The target, an antibiotic biosynthesis monooxygenase family protein from Breoghania sp. (possibly a single domain of it): MSNLFSIVEITIKPQQRGAYLDPLRELLRKGATSGAFLSQKIHINPRKPSTVVVTLRWTSEEAMRAFQNSDLIHDFLNETAGCLAGPSIYKTFTIESEQTLL

The starting design, an 80-residue minibinder: MIRLVENDDDGDYVLILDEDEDDRDIADFFREYFGEDVERIDLQWLKRRPQDPEDEWLNLKVIFKDGNFLTWPLIVKRIR

The two are predicted to dock like this:
């Protein structure tokens, strides 16, 4: 089990969010099936309709590197390049603390 | 000379190259563009797709010294 956590910020062209989200969901499903993630979430912000954020908790550093360098990722980028309005930003952290509140 | 421009028609970013500019020239351009925080530039040339048969695409990956990175798909056009 690892505490590696990534945040990916994606900026989408107007009216292209659906065309991006469909392949994204399939990519994350395949990554989950292969054991890459302990969790994956797709987030939207109603005030920023062109922004999609993905959060990932990785199974291990090795799983993260394998997924990030995979043909699966390369095929996804090829399919979705035309949907994007700029750079996608990838930041990785170690989770320092975590608490469930009632 | 390498130029990076926004395409007004559809919001794509276009990398304009002379015919003799290659991957090293592109990497040098983006190392200067992003500055001293860059550790490595990786270039992935994307396959032409049936839906985009006229466009050549480059996925730029910029890896920073802190280990974070960005990816940026760019249309490439060469000028004679």
């Amino acid at each position: 089990m690892s505490n590696l956590f990534s945040i990916v910020e994606i900026t989408i062209k107007p009216q292209q969010r659906g065309a991006y989200l469909d392949p994204l969901r399939e990519l994350l499903r395949k990554g989950a099936t292969s054991g890459a993630f302990l969790s994956q979430k797709i987030h939207i912000n109603p005030r920023k309709p062109s922004t999609v954020v993905v959060t990932l908790r990785w199974t291990s550093e090795e799983a993260m590197r394998a997924f990030q360098n995979s043909d699966l990722i390369h095929d996804f980028l090829n399919e979705t390049a035309g949907c994007l309005a700029g750079p996608s930003i990838y930041k990785t952290f170690t989770i320092e603390s975590e608490q469930t509140l009632l | 000379m390498i130029r990076l421009v926004e395409n007004d028609d559809d919001g794509d970013y276009v990398l304009i190259l002379d015919e003799d500019e290659d991957d090293r020239d592109i990497a040098d351009f983006f190392r200067e563009y992003f500055g001293e925080d860059v550790e490595r530039i990786d270039l992935q040339w994307l396959k032409r797709r049936p839906q985009d048969p006229e466009d050549e695409w480059l996925n730029l990956k910029v890896i920073f010294k802190d280990g974070n990175f960005l990816t940026w798909p760019l249309i490439v056009k060469r000028i004679r």

The site combines a target strand (Ser88 to Thr92), the loop before it (Leu84 to Pro87), helical residues including Gln68, His74, Asn78 and Ala81, and Lys13 on another loop. The binder's fifth strand pairs with the target strand through the backbones of Phe69 and Thr71. Binder Gln44, Trp57 and the loop between them meet the helical surface, while binder Asp12 forms a salt bridge with target Lys13.

All structures and effects here are computed, and none has experimental confirmation.

## Positions 11, 68, 70 and 73

Swap in aspartate for Gly11, tryptophan for Asn68, asparagine for Leu70 and threonine for Pro73, and the predicted binding is far weaker. The mutant docks differently, with its new Trp68, Asn70 and Thr73 against target Ile44 and Pro46, Asn45, and Ile7, respectively. Three fifth-strand residues have left their original partners, so disruption of that strand's fit is a plausible cause. The starting design stays.

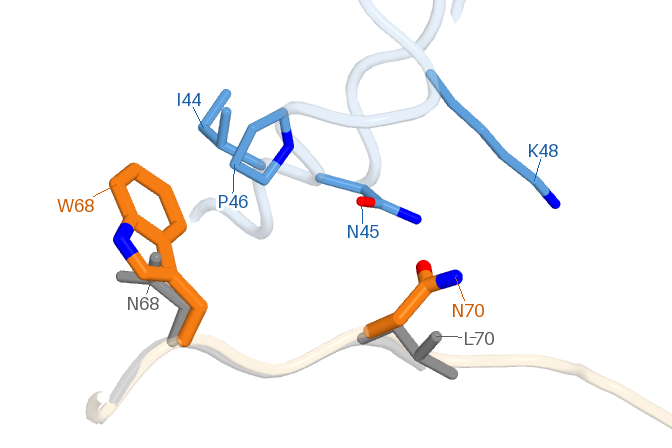
Asparagine for Leu70 and tryptophan for Asn68, with the old binder laid onto the new pose, old side chains gray, new ones orange, and target Ile44, Asn45, Pro46 and Lys48 blue. Here and below, any dashes link polar atoms that lie close in one sampled model; the text goes by what most predictions agree on, which may be fewer bonds.

## Position 49

Next is leucine in place of Arg49. Predicted affinity: much worse. Both side chains rest against target Asn78, so the contacts do not explain the drop. This binder loop may prefer a polar, positively charged residue to a hydrophobic one. Arginine is retained.

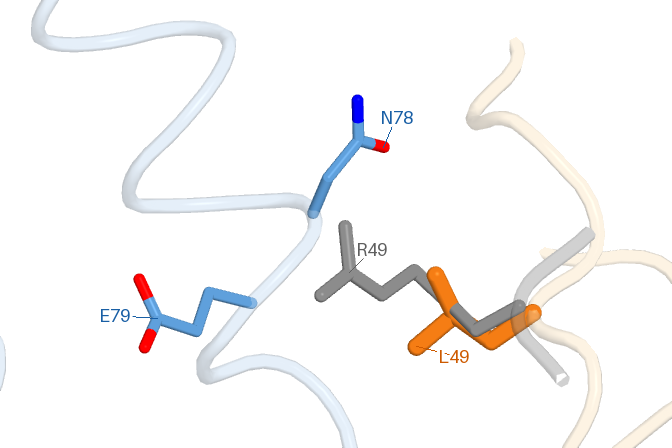
Leucine in place of Arg49, with target Asn78 and Glu79.

## Positions 6, 12, 44 and 72

For predicted binding, combining leucine in place of Glu6, asparagine in place of Asp12, leucine in place of Gln44 and isoleucine in place of Trp72 is highly detrimental. The mutant has no reliable pose and is dropped. It alters the binder's partners for target Lys13, His74 and Gly86–Pro87 all at once, so no single loss can be blamed.

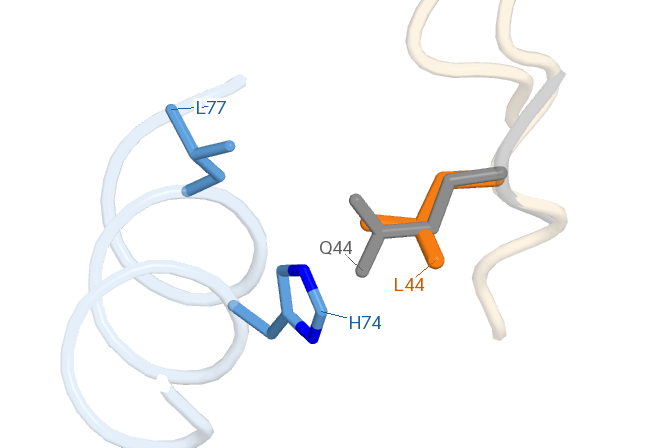
Leucine in place of Gln44, with the mutant laid onto the earlier pose beside target His74 and Leu77.

## Position 10

With serine in place of Asp10, the modelled interaction is reinforced. Either residue only grazes target Lys13, so direct contacts offer no explanation. A small, neutral side chain may suit this binder loop better. The mutant becomes the best design so far.

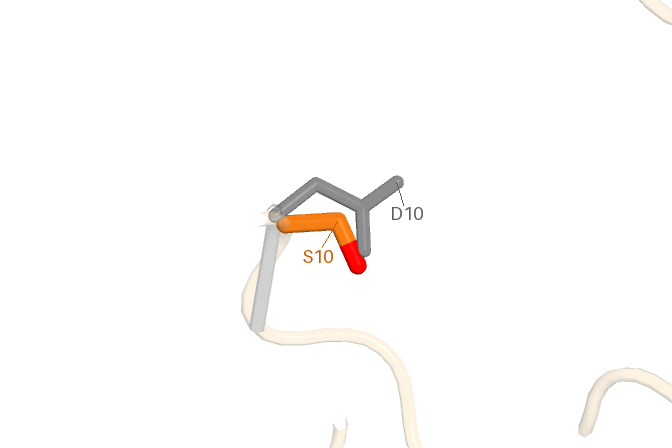
Serine in place of Asp10, with no target residue close enough to draw.

## Positions 12, 44, 69 and 72

The binder bearing arginine in place of both Asp12 and Gln44, tyrosine in place of Phe69 and phenylalanine in place of Trp72 falls far below the best design so far in predicted binding. Positions 44 and 72 keep their contacts, and Tyr69 even adds a hydrogen bond to target Gln68. Arg12, however, replaces the salt bridge with a positive charge next to target Lys13. That repulsion is the likeliest cause, though it is not isolated. Nothing is kept.

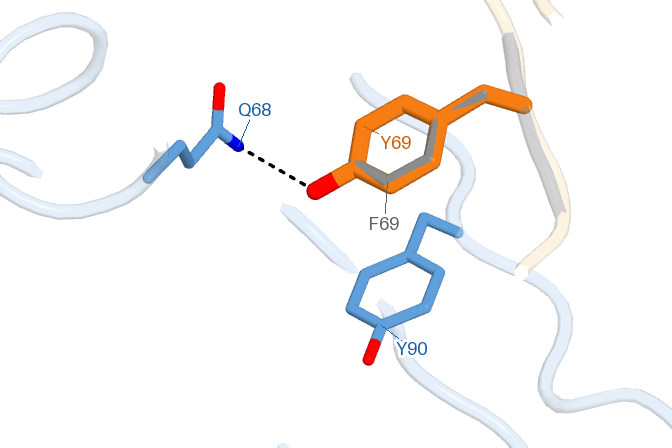
Tyrosine in place of Phe69, with target Gln68 and Tyr90.

## Positions 12, 13, 47 and 73

Put in threonine for Asp12, tryptophan for Tyr13, glycine for Lys47 and aspartate for Pro73, and the binder ends up weaker in the prediction. Thr12 offers target Lys13 a hydrogen bond but no opposite charge, Gly47 loses the backbone bond to target Asn78, and Trp13 makes no lasting contact. Asp73 only brushes target Ala81 and Leu84, a nonpolar patch that proline sat against. New contacts from binder Leu46 and Arg49 apparently cannot compensate, and the mutant is set aside.

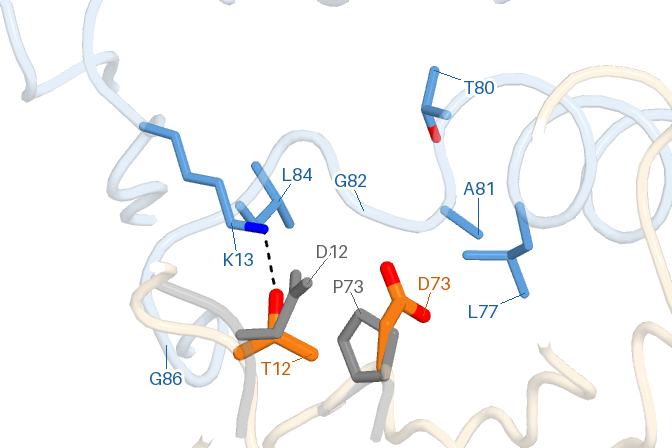
Aspartate for Pro73 and threonine for Asp12, with target residues including Lys13, Ala81 and Leu84.

## Position 72

This mutant has tyrosine in place of Trp72. Expected affinity: lower. The ring still lies on target Gly86 and Pro87, and binder Tyr13 gains contact with target Ala85, so no lost partner accounts for the result. Tryptophan's broader face may cover this stretch better, or the hydroxyl may be unwelcome. Tryptophan stays.

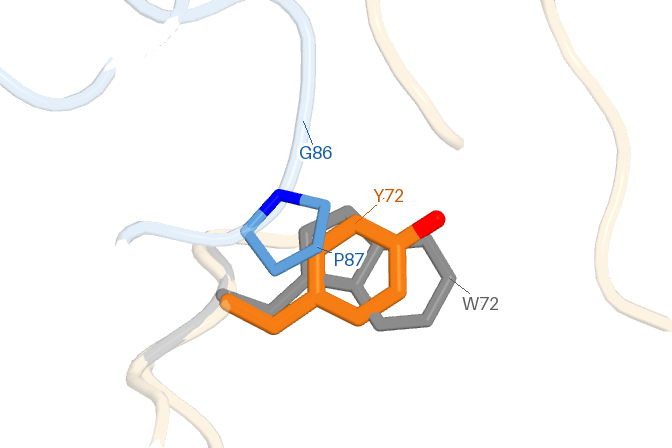
Tyrosine in place of Trp72, with target Gly86 and Pro87.

## Positions 46, 49, 68 and 69

As far as predicted binding goes, isoleucine in place of Leu46, tryptophan in place of Arg49, alanine in place of Asn68 and leucine in place of Phe69 are together very harmful. Ile46 shifts from target Asn78 to Leu77, and Trp49 lacks the hydrogen bond that arginine now makes to the backbone of target Glu79. Ala68 gives up the bond to target Thr92, while Leu69 keeps the strand pairing but no longer reaches target Gln68. Binder Gln44, Lys47 and Trp57 also lose contacts, suggesting a broad loosening along the helix. The mutant is dropped.

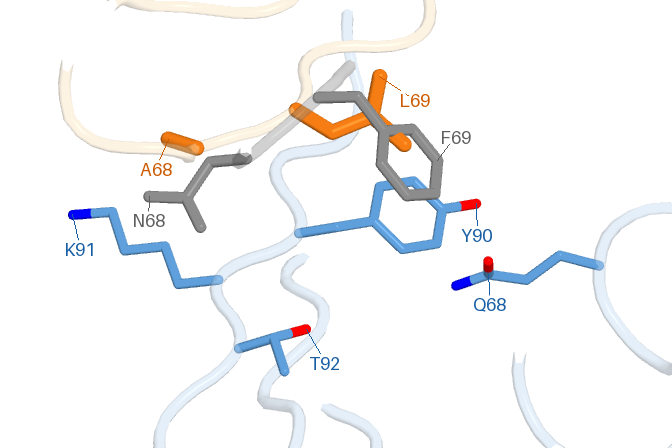
Leucine for Phe69 and alanine for Asn68, with target Gln68, Tyr90, Lys91 and Thr92.

## Position 13

With tryptophan in place of Tyr13, the computed interaction is essentially undisturbed. Tyrosine only skims target Ala85 and Gly86, whereas tryptophan, which has a ring NH to donate, hydrogen bonds to the Ala85 backbone. An extra bond evidently need not bring a gain, and the substitution is not adopted here.

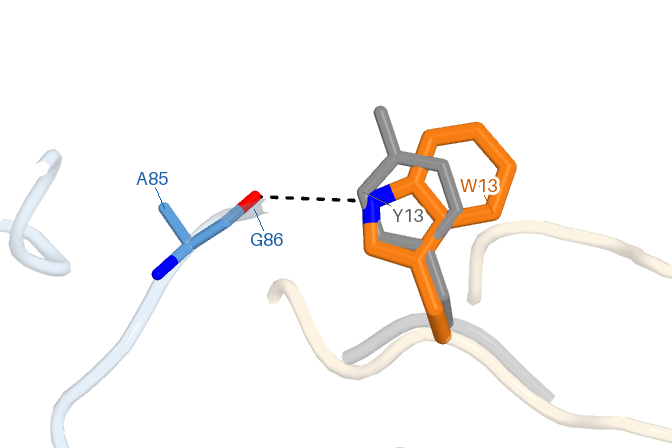
Tryptophan in place of Tyr13, with target Ala85 and Gly86.

## Positions 13, 49, 71 and 72

A binder with tryptophan in place of Tyr13, lysine in place of Arg49, isoleucine in place of Thr71 and phenylalanine in place of Trp72 is predicted to perform like the best design so far. Trp13 again bonds to target Ala85. Lys49 loses the bond to target Glu79 but keeps the charge, and binder Arg48 gains a backbone bond to target Asn78. Ile71 preserves the strand pairing and reaches target Leu77, while Phe72 still covers target Gly86 and Pro87. Gains and losses may be cancelling, and none of these is carried forward.

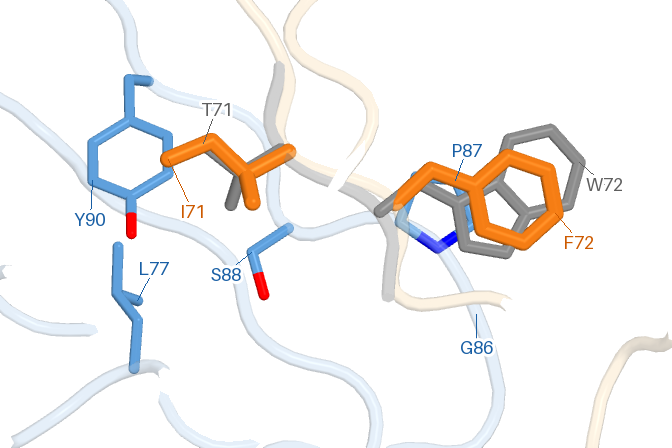
Isoleucine for Thr71 and phenylalanine for Trp72, with target Leu77, Gly86, Pro87, Ser88 and Tyr90.

## Positions 13, 46, 47 and 73

Swap in histidine for Tyr13, proline for Leu46, asparagine for Lys47 and lysine for Pro73, and the result is a much weaker predicted binder. His13 stays as peripheral as tyrosine, but positions 46 and 47 both let go of target Asn78. Lys73 keeps target Ala81 while losing Leu84, and binder Trp57 loses target Gly82. Proline may distort the loop that holds the helix, though the substitutions cannot be separated. The mutant goes no further.

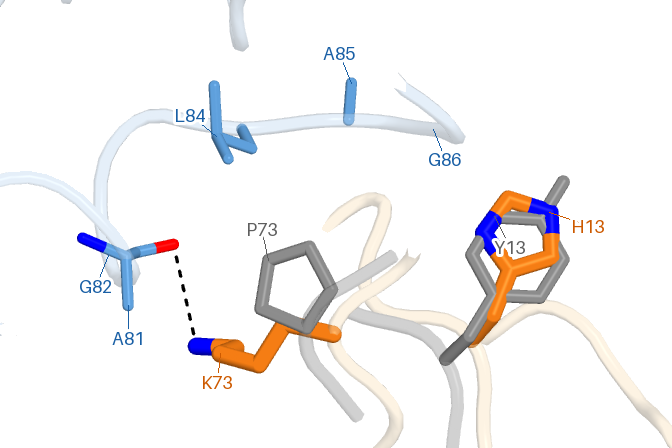
Lysine for Pro73 and histidine for Tyr13, with target Ala81, Gly82, Leu84, Ala85 and Gly86.

## Positions 10, 44, 57 and 70

Here glycine replaces both Ser10 and Leu70, alanine replaces Gln44 and leucine replaces Trp57. Modelled affinity: sharply reduced. Every side chain shrinks. Ala44 cannot reach target His74, Leu57 moves from target Ala81 and Gly82 to Leu77 and Asn78, and Gly70 has no side chain to cover target Pro87 and Ile89. The lost packing probably outweighs new contacts from binder Gly11 and Tyr13. Nothing is kept.

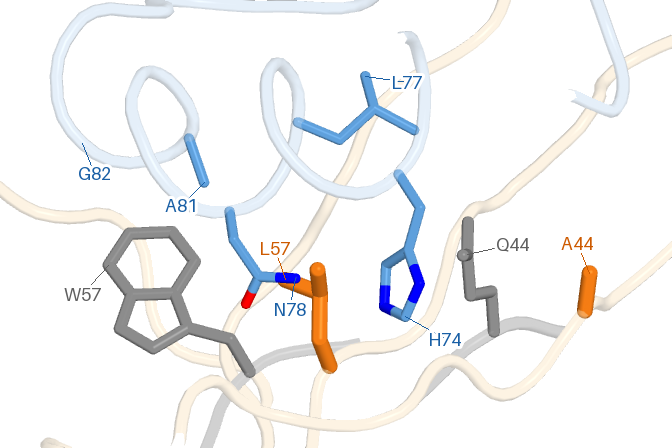
Leucine for Trp57 and alanine for Gln44, with target His74, Leu77, Asn78, Ala81 and Gly82.

## Positions 10, 49, 54 and 68

For expected binding, aspartate in place of both Ser10 and Asn68, glutamate in place of Arg49 and asparagine in place of Glu54 make a strongly detrimental set. The pose shifts, and the hydrogen bonds from binder positions 49 and 68 to the backbones of target Glu79 and Thr92 disappear. Position 54 is out of contact either way. Undoing the earlier serine gain and reversing the charge at 49, near an acidic target residue, may both contribute. The mutant is dropped.

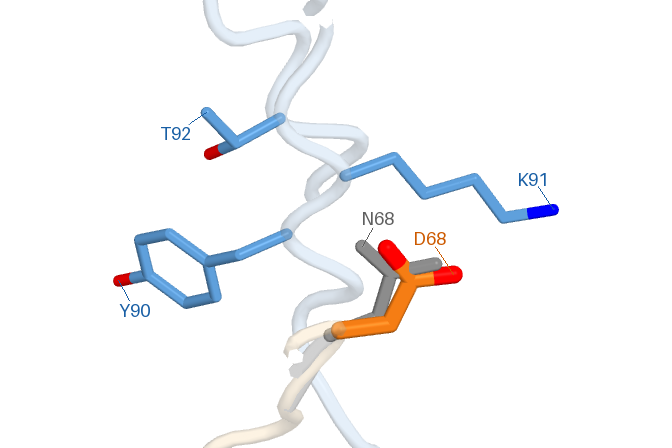
Aspartate in place of Asn68, with target Tyr90, Lys91 and Thr92.

## Position 37

Glutamate in place of Asp37 leaves the predicted interaction much as it was. This fits a substitution that preserves charge in a binder loop with no persistent target contact. Aspartate stays.

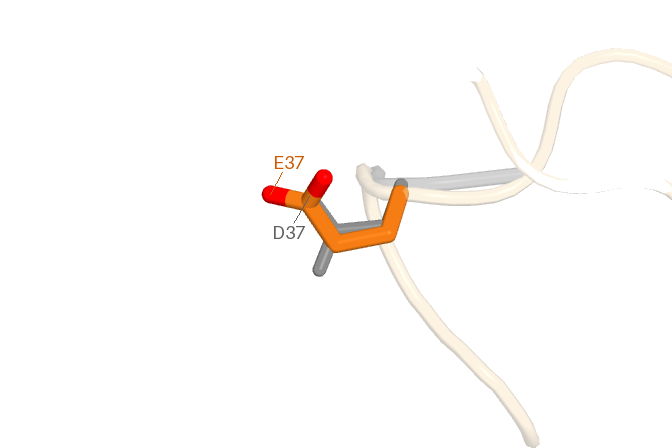
Glutamate in place of Asp37, with no target residue close enough to draw.

## Position 10 revisited

The binder bearing glutamine in place of Ser10 underperforms the best design so far in computed binding. Both residues only graze target Lys13, leaving the difference unexplained by contacts. Since glutamine is also neutral, removing aspartate's charge may not be the whole story, and small size or a hydroxyl may matter. Serine is retained.

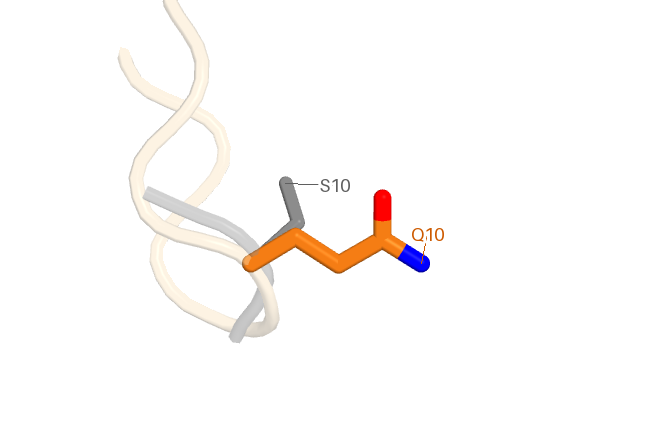
Glutamine in place of Ser10, with no target residue close enough to draw.

## Positions 10, 13, 51 and 80

Bring in threonine for Ser10, tryptophan for Tyr13, proline for Gln51 and glutamine for Arg80, and the binder ends up stronger in the prediction. Thr10 makes a backbone hydrogen bond to target Lys13, and Trp13 bonds to the backbone of target Ala85. Pro51 and Gln80 have no steady contacts, but binder Arg48 now engages target Asn78 and Glu79, perhaps because proline stiffens its loop. Trp13 alone was neutral, so it is unlikely to explain the gain by itself. All four pass into the new best design so far.

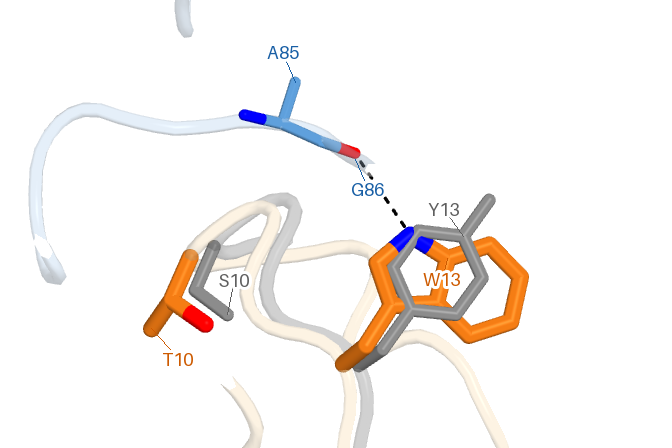
Tryptophan for Tyr13 and threonine for Ser10, with target Ala85 and Gly86.

## Position 68

Now aspartate stands in place of Asn68. Predicted affinity: maintained. The side chain still rests on target Lys91 but, lacking an amide donor, loses its hydrogen bond to the backbone of target Thr92. Either that bond is worth little or attraction to the lysine offsets it. This suggests aspartate here was not the main problem in the earlier four-substitution mutant. Asparagine stays.

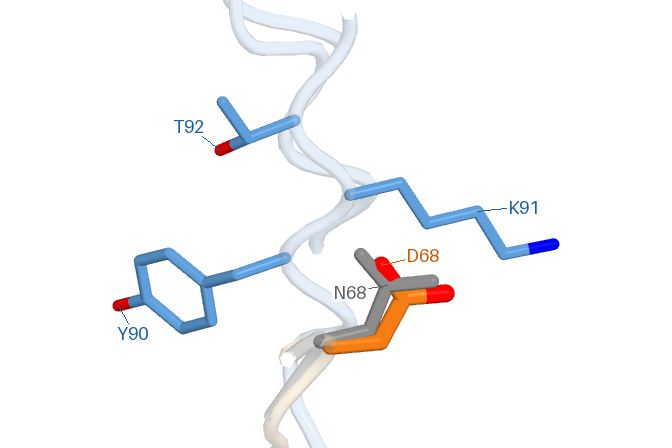
Aspartate in place of Asn68, with target Tyr90, Lys91 and Thr92.

## Positions 10, 11, 70 and 71

With aspartate in place of Thr10, tyrosine in place of Gly11, methionine in place of Leu70 and leucine in place of Thr71, the modelled interaction is undermined. Tyr11 adds packing on target Lys13 and Pro14, Met70 keeps leucine's partners, and Leu71 reaches target Leu77 with the strand pairing intact. Asp10, however, loses the backbone bond to target Lys13. Its earlier showing against serine makes it a suspect, although the other substitutions may contribute. The mutant is not adopted.

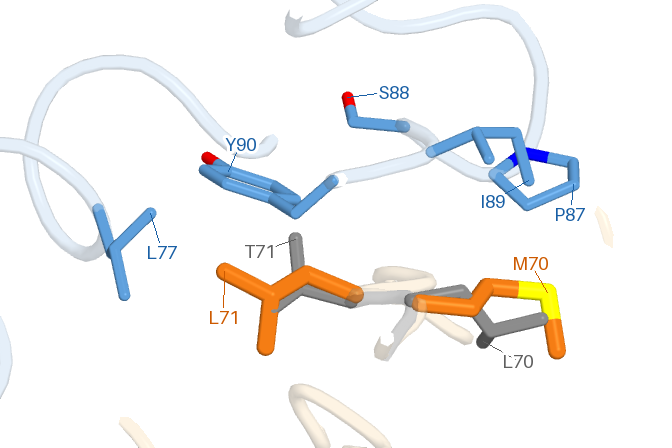
Leucine for Thr71 and methionine for Leu70, with target Leu77, Pro87, Ser88, Ile89 and Tyr90.

## The resulting design

The best design overall: MIRLVENDDTGDWVLILDEDEDDRDIADFFREYFGEDVERIDLQWLKRRPPDPEDEWLNLKVIFKDGNFLTWPLIVKRIQ

It carries threonine in place of Asp10, tryptophan in place of Tyr13, proline in place of Gln51 and glutamine in place of Arg80. Its interface is modelled with confidence, and its predicted binding is far better than the starting design's.

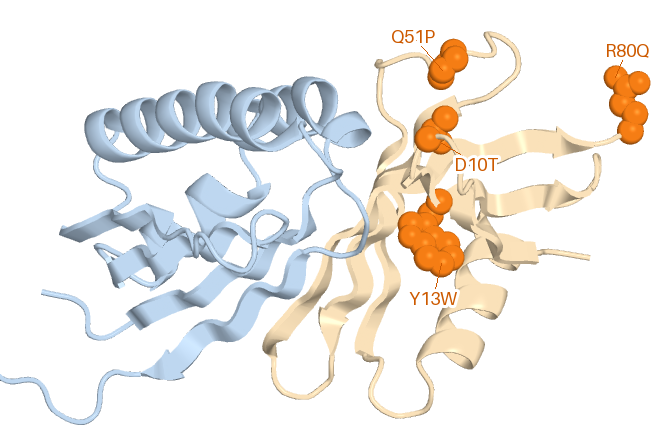
The final complex, with the target pale blue, the binder pale orange and the side chains that differ from the start as orange spheres.

## What the target asks of a binder

The predictions favor a binder strand that pairs with target Ser88 and Tyr90 and presents mostly nonpolar side chains: Phe69 on target Gln68 and Tyr90, Leu70 on Pro87 and Ile89, Trp72 on Gly86 and Pro87, and Pro73 on Ala81 and Leu84. Binder position 68 accepts asparagine or aspartate, and 71 appears to tolerate isoleucine as well as threonine.

Along the helix, they favor polar Gln44 against target His74, broad Trp57 over target Ala81 and Gly82, and a binder loop that holds target Asn78 through Leu46 and the backbones of Lys47 and Arg48, with a positive residue at 49. Near target Lys13, they favor an acidic residue at binder position 12 and a small, hydroxyl-bearing one at 10.

Avoid leucine at binder position 49, tyrosine at 72, and aspartate or glutamine at 10, each predicted to be weaker in a single-substitution comparison. The evidence against positive charge at 12, charged residues at 73, proline at 46 and smaller side chains at 44, 57, 69 and 70 comes only from combined mutants and is less certain.